How does a binder grip a site that is both greasy and polar? The target, a ketosteroid isomerase-like protein from Paraliobacillus, presents methionines, aromatic rings and branched side chains among charged groups and loops. A binder must cover the nonpolar surface without stranding polar atoms that give up their water.

Target sequence: MDKHIFFQQFNEALMKGDLSFILASVTDDVSWTMIGNDVIEGKDKLANVLGSMDHTMEYNVKLDHIIIQDLEAAVNGTIEVTTSLNELKTYGFCDIYLLNNKVDGKIKEIKSYVIQQ

Starting binder, a 124-residue nanobody: QVQLVESGGGLVQAGDSLRVSCAGSGFSLSYFALGWFRQAPGKEREFVASITRRGSTYYADSVRGRFTISRDNAESMMYLQMNSLKPEDTAVYYCAAQDFDFFFQSGDKFYDYWGQGTQVTVSS

Structure prediction before any mutation:
Amino acid sequence: MDKHIFFQQFNEALMKGDLSFILASVTDDVSWTMIGNDVIEGKDKLANVLGSMDHTMEYNVKLDHIIIQDLEAAVNGTIEVTTSLNELKTYGFCDIYLLNNKVDGKIKEIKSYVIQQ
Amino acid sequence: QVQLVESGGGLVQAGDSLRVSCAGSGFSLSYFALGWFRQAPGKEREFVASITRRGSTYYADSVRGRFTISRDNAESMMYLQMNSLKPEDTAVYYCAAQDFDFFFQSGDKFYDYWGQGTQVTVSS
């Protein structure tokens, strides 16, 4: 799969809560760091966290840039969330990805920088 | 205006149990994902436990197996049952609420509403 299309699909899967695609896209030892917060280590913990999220809310993700070099990628954009109180919250983000392989590689590492606007 | 008020803190001995509570007003707590955080003197605030709107729970490793978070949406309450308390559990305990998104349970910057805290002191 083209890496640019892969990152578009991965971010769509996050927005829709498509666990099957997300979990198929990461390594068993995946690490996801929310900078300034917590680290999710391993596919089993990631599945537990993502599986317990409330998918009844809609996220609207707009991707601005997808920058790919070898095994690394940077994806930035905006997340809009309509909360349970019908308030709109907007976040700017930049996610840094590391793949384990150049061809059909899986995500080994994600570092997310998220700031509420 | 959402308000959160903690209660039930106190002085206990190591090995004891204690239950702290969080009462919500302004809106039913059913609108929120909820969490407990704690802060010991001279340390940064740290995540303790969270519970989603659907009732899924998460715990910091340091409390897993000893602490239980629960919620009662009908009474607009959240609870933290703390068993087998240790001196290192001594802290001000804060309840917190977010009006919900998919973000991770331990991120205190994603909680919009905070209580004033209740002191828990565990003597050896």

Numbering runs sequentially along each chain, without an antibody scheme. All structures and binding outcomes here come from computation rather than experiment. Each step is compared with the reference, the best design up to that point.

## Step 1: Position 105

Problem: Binder Gln105, in CDR3, only grazes target Val49. What does p.Gln105Pro do?

Solution: The change is expected to enhance affinity and enters the reference. Proline packs against target Val49 and Met53, while binder Arg53 and Arg54 gain backbone hydrogen bonds to target Asp54. The nonpolar ring probably suits this patch and may also steady the loop.

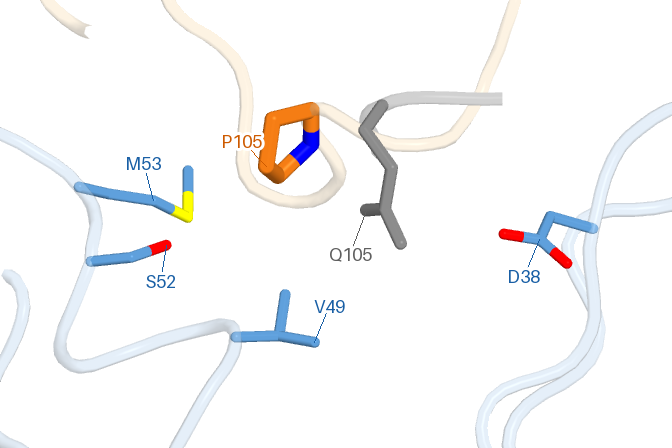
The p.Gln105Pro change near target Val49 and Met53, with the old side chain gray, the new one orange and target residues blue. Here and below, any dashes link polar atoms that lie close in one sampled model; some don't hold up in repeat predictions, and the text doesn't count them.

## Step 2: Position 104

Problem: In CDR3, Phe104 rests on target Trp32, Ile40 and Val49. How does p.Phe104Gly fare?

Solution: It underperforms in silico by a wide margin. Glycine merely brushes target Met53. Although binder Phe103 picks up target Met34 and Ile79, the design likely suffers from an emptied hydrophobic pocket and a looser backbone.

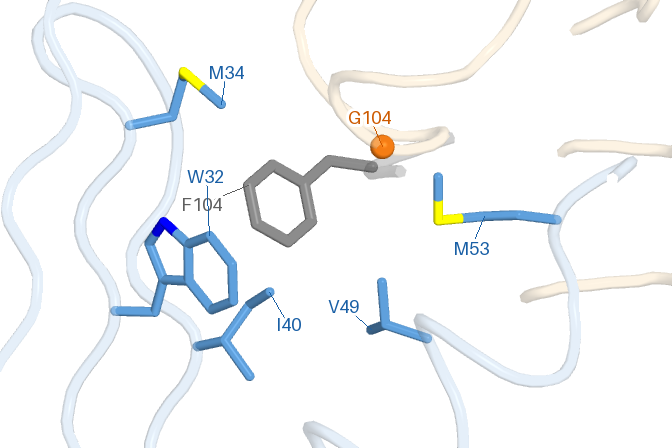
The p.Phe104Gly change with target Trp32, Ile40, Val49 and Met53.

## Step 3: Position 102

Problem: Phe102 of CDR3 lies against target Ile79. What follows from p.Phe102Leu?

Solution: Predicted affinity is about the same, and the reference stands. Leucine keeps target Ile79 and also meets Tyr59, suggesting that nonpolar bulk serves here with or without a ring.

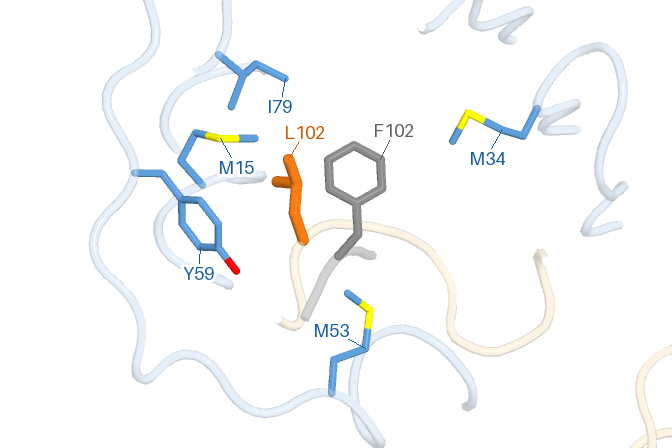
The p.Phe102Leu change beside target Tyr59 and Ile79.

## Step 4: Position 101

Problem: Asp101, in CDR3, hydrogen bonds to target Tyr59 but sits near the like charge of target Asp54. What is the net effect of p.Asp101Gly?

Solution: It is expected to reduce affinity, so aspartate stays. Glycine scarcely reaches target Met53 and Asp54, and the bonds to Tyr59 vanish. Binder Arg53 and Arg54 lose their backbone bonds to target Asp54, though Arg53 gains a salt bridge there. The lost bonding seems to outweigh any relief from repulsion.

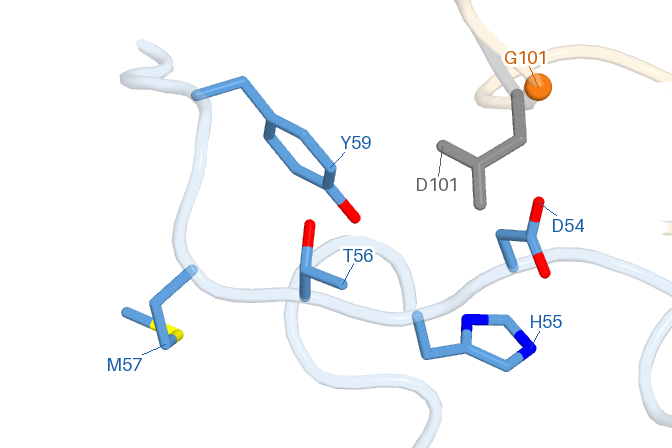
The p.Asp101Gly change near target Asp54 and Tyr59.

## Step 5: Position 103

Problem: Phe103 in CDR3 makes only glancing contact with target Met53. Where does p.Phe103Leu leave the design?

Solution: The variant underperforms in silico and is set aside. Yet leucine packs on target Trp32, Leu50 and Met53, and the only loss elsewhere is binder Tyr31's packing on target Ser84. These contacts do not readily explain the result.

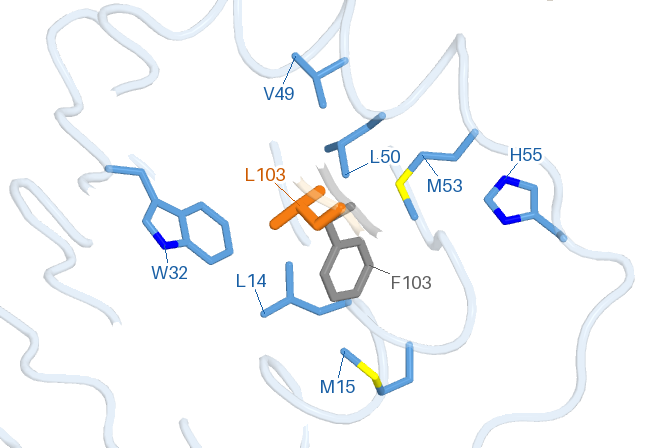
The p.Phe103Leu change among target Trp32, Leu50 and Met53.

## Step 6: Position 99

Problem: Asp99 of CDR3 hydrogen bonds to target Thr83 and Ser84, packs on Thr83 and Leu85, and forms a salt bridge with Lys89, close to the negative Glu87. What happens with p.Asp99Ala?

Solution: The two designs are about level in silico, and the reference is unchanged. Alanine keeps the packing and the backbone bonds to target Ser84. Losing the salt bridge and the Thr83 bond may be offset by escaping repulsion from Glu87.

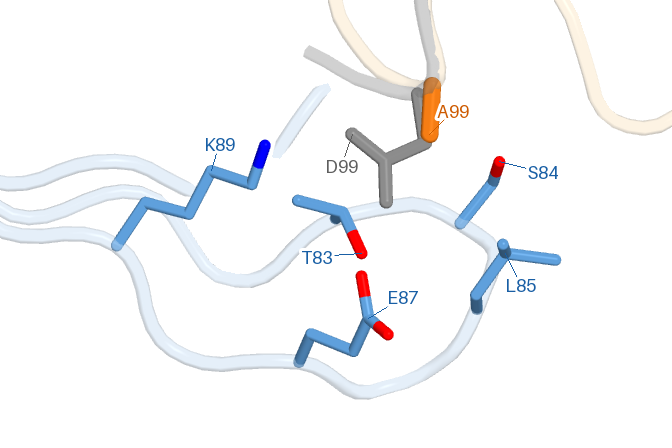
The p.Asp99Ala change with target Thr83, Ser84, Leu85, Glu87 and Lys89.

## Step 7: Position 104

Problem: Binder Phe104 spans target Trp32, Ile40 and Val49. How does p.Phe104Leu compare?

Solution: Leucine is expected to reduce affinity, so phenylalanine remains. Of those target residues, only Ile40 is still engaged. Taken with the larger predicted loss for glycine, this suggests that the pocket needs the reach of a broad ring.

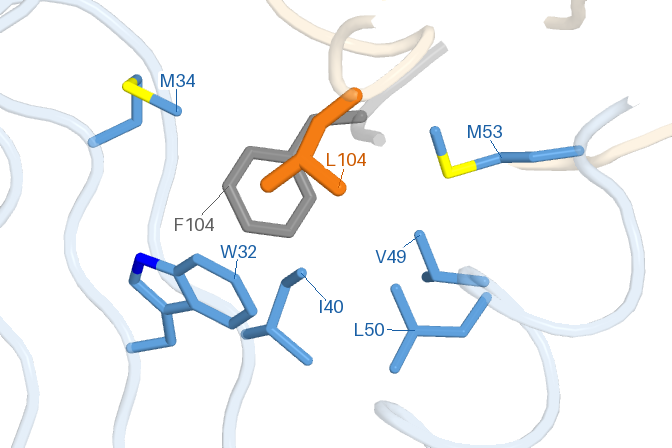
The p.Phe104Leu change near target Trp32, Ile40 and Val49.

## Step 8: Position 110

Problem: Further along CDR3, Phe110 covers target Met34 and Val114. What comes of p.Phe110Leu?

Solution: The design underperforms in silico and is dropped. Leucine just skims target Asn37, and binder Lys109 loses its hydrogen bond to the backbone of target Val114. The ring probably both covers this surface and holds its neighbor in place.

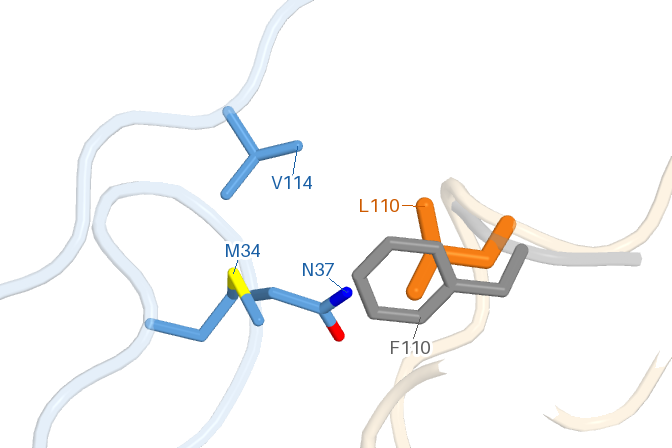
The p.Phe110Leu change with target Met34, Asn37 and Val114.

## Step 9: Position 106

Problem: Ser106 in CDR3 hydrogen bonds to target Asp38. What does p.Ser106Trp bring?

Solution: It is expected to reduce affinity, and serine is retained. Tryptophan packs on target Asp38, Ile40 and Val49 but gives up the hydrogen bond, while binder Arg53 and Arg54 lose their backbone bonds to target Asp54. Crowding a carboxylate without bonding to it may cost more than the packing returns.

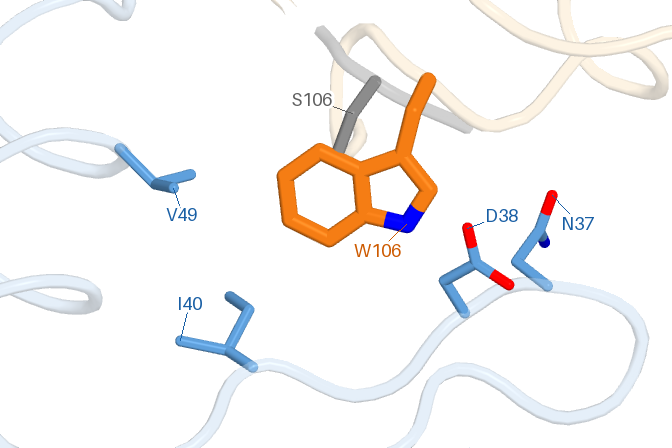
The p.Ser106Trp change beside target Asp38, Ile40 and Val49.

## Step 10: Position 107

Problem: Gly107 of CDR3 hardly touches target Asn37 and Asp38. How does the interface respond to p.Gly107Val?

Solution: Valine outperforms glycine in silico and joins Pro105 in the reference. It packs on target Met34 and Asn37, although binder Asp108 loses a backbone hydrogen bond to Asn37. A compact branched side chain plausibly fills unused space.

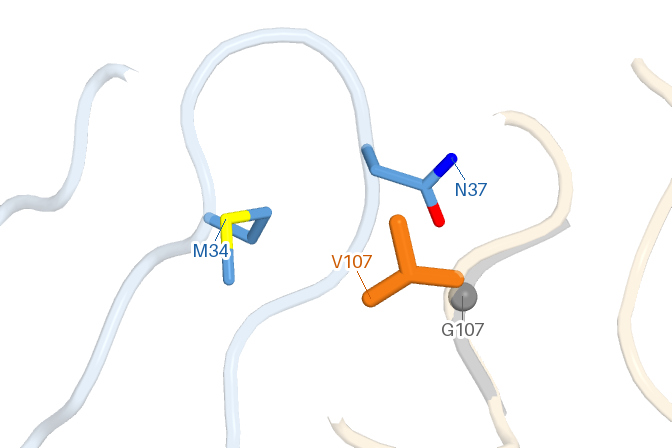
The p.Gly107Val change next to target Met34 and Asn37.

## Step 11: Position 110

Problem: Binder Phe110 now contacts target Met34, Tyr91 and Val114. What results from p.Phe110Gly?

Solution: Affinity is expected to fall, and the reference holds. Glycine makes no lasting contact with the target, and new packing by binder Thr52 on target Ser52 and Met53 does not make up the difference. As with leucine, uncovering this hydrophobic patch is the likely cost.

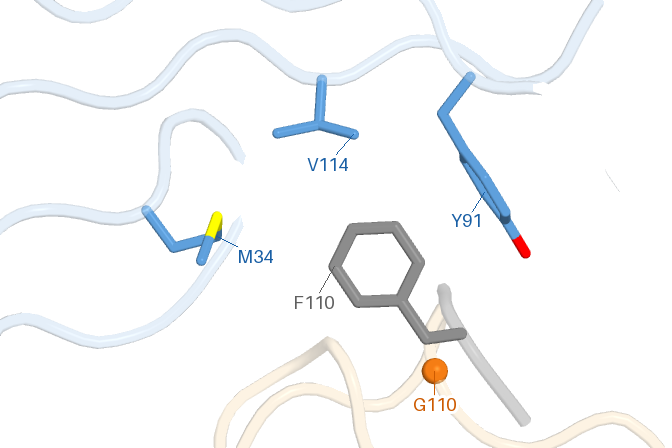
The p.Phe110Gly change with target Met34, Tyr91 and Val114.

## Step 12: Position 100

Problem: Phe100, in CDR3, packs against target Met57, Val81, Lys89 and Tyr91. What should we expect from p.Phe100Val?

Solution: The change is expected to enhance affinity and is carried forward. Valine touches only target Met57 and Thr83, but binder Asp101 now packs on target His55 and hydrogen bonds to the backbone of His55 and Thr56. The smaller side chain may let its neighbor settle against this target loop.

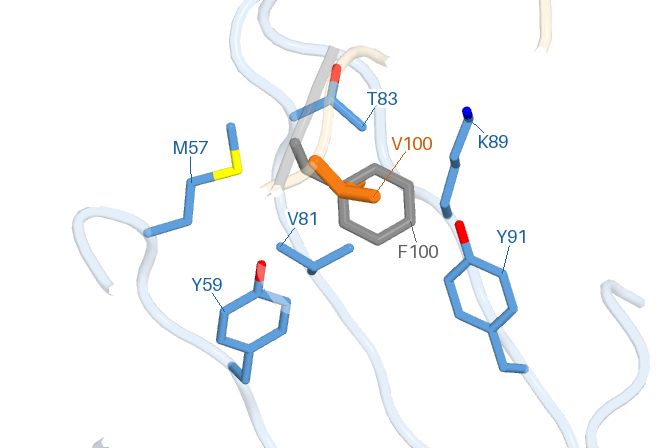
The p.Phe100Val change among target Met57, Val81, Thr83, Lys89 and Tyr91.

## Step 13: Position 99

Problem: Binder Asp99 still engages target Thr83, Ser84 and Leu85, and pairs with Lys89 near Glu87. How does the longer acid of p.Asp99Glu behave?

Solution: Predicted affinity hardly moves, so aspartate stays. Glutamate keeps contact with target Thr83, Ser84 and Leu85 and remains near Glu87, but loses the salt bridge. Since alanine also does without it, that bridge appears to contribute little overall.

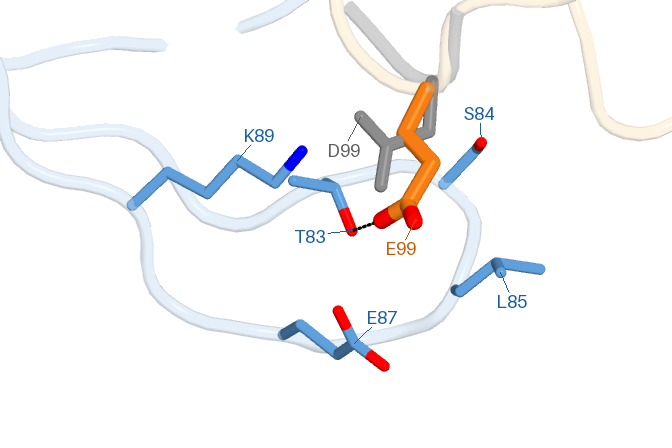
The p.Asp99Glu change near target Thr83, Ser84, Glu87 and Lys89.

## Step 14: Position 102

Problem: Binder Phe102 now packs on target Met15, Tyr59 and Ile79, with a backbone hydrogen bond to Tyr59. What does p.Phe102Leu do in this setting?

Solution: It roughly matches the reference in silico and is not adopted. Leucine loses the hydrogen bond but packs on the same target residues, again suggesting that either hydrophobic shape fits.

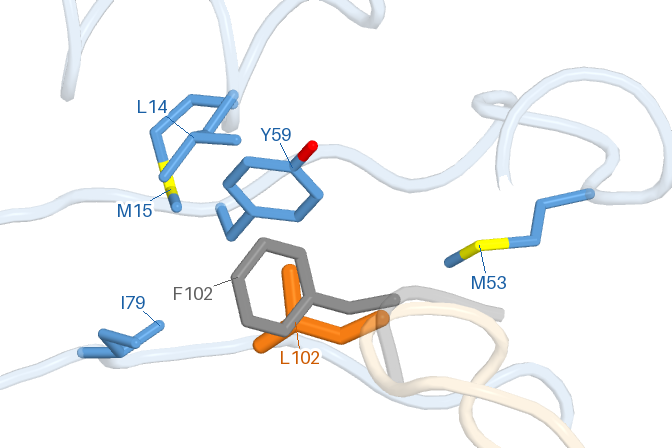
The p.Phe102Leu change with target Met15, Tyr59 and Ile79.

## Step 15: Position 109

Problem: Lys109 in CDR3 hydrogen bonds to the backbone of target Val114. What is the effect of p.Lys109Arg?

Solution: Expected affinity is essentially unchanged, and lysine is kept. Arginine preserves that bond and adds others to target Asn37 and the Ile35 backbone. Binder Asp101, however, loses packing on target His55 and a bond to the Met57 backbone, which may cancel the gain.

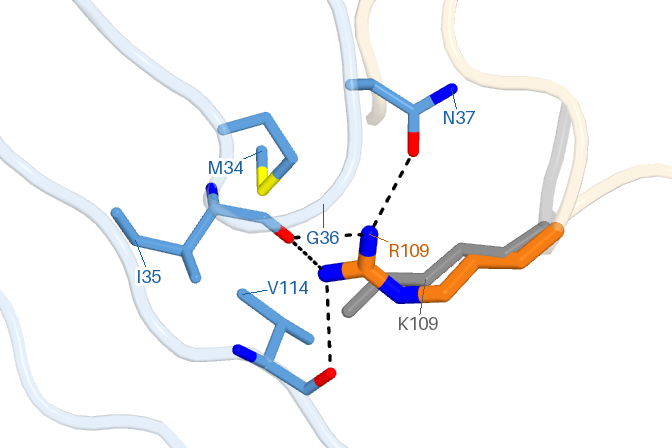
The p.Lys109Arg change beside target Ile35, Asn37 and Val114.

## Step 16: Position 58

Problem: In CDR2, Tyr58 lies against a target helix at Asn48, Val49 and Ser52. How does p.Tyr58Leu perform?

Solution: The result is a near tie in silico, leaving the reference in place. Leucine packs on the same target residues, so covering the helix seems to matter more than having a ring or hydroxyl.

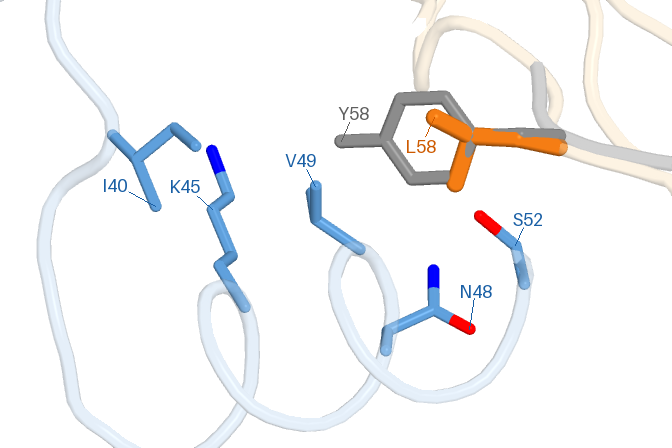
The p.Tyr58Leu change against target Asn48, Val49 and Ser52.

## The resulting design

The best design overall carries p.Phe100Val/p.Gln105Pro/p.Gly107Val. It far outperforms the starting nanobody in silico, and its interface is predicted with confidence.

Final sequence: QVQLVESGGGLVQAGDSLRVSCAGSGFSLSYFALGWFRQAPGKEREFVASITRRGSTYYADSVRGRFTISRDNAESMMYLQMNSLKPEDTAVYYCAAQDVDFFFPSVDKFYDYWGQGTQVTVSS

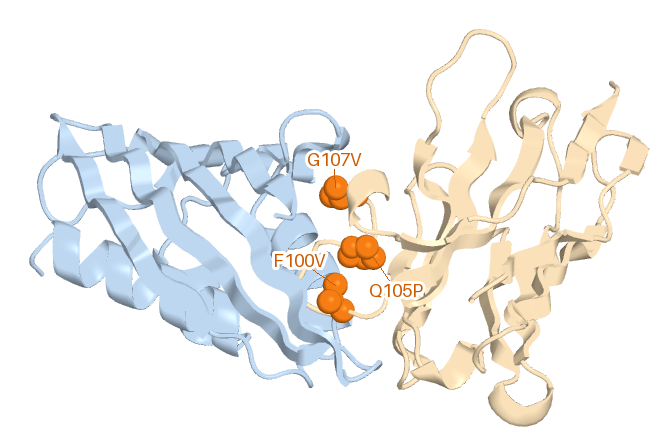
The whole final complex, with the target pale blue, the binder pale orange and the side chains that differ from the start as orange spheres.

What, then, does this target want? The predictions favor a CDR3 anchored by aromatic rings: binder Phe104 against target Trp32, Ile40, Leu46 and Val49, and binder Phe110 over target Met34, Tyr91 and Val114. Binder position 103 also prefers phenylalanine to leucine, for less evident reasons. Around these, compact nonpolar residues do best in the models: binder Pro105 on target Val49 and Met53, binder Val107 on target Met34 and Asn37, and binder Val100 on target Met57 and Thr83.

The favored polar contacts are binder Asp101 bonding to the target loop from His55 to Tyr59, and binder Ser106 bonding to target Asp38. Other binder positions are more forgiving: 102 and 58 accept leucine, 109 accepts arginine, and 99 accepts alanine or glutamate. The predictions argue against shrinking the aromatic anchors, stripping the side chain from Asp101, or placing a bulky tryptophan at binder position 106.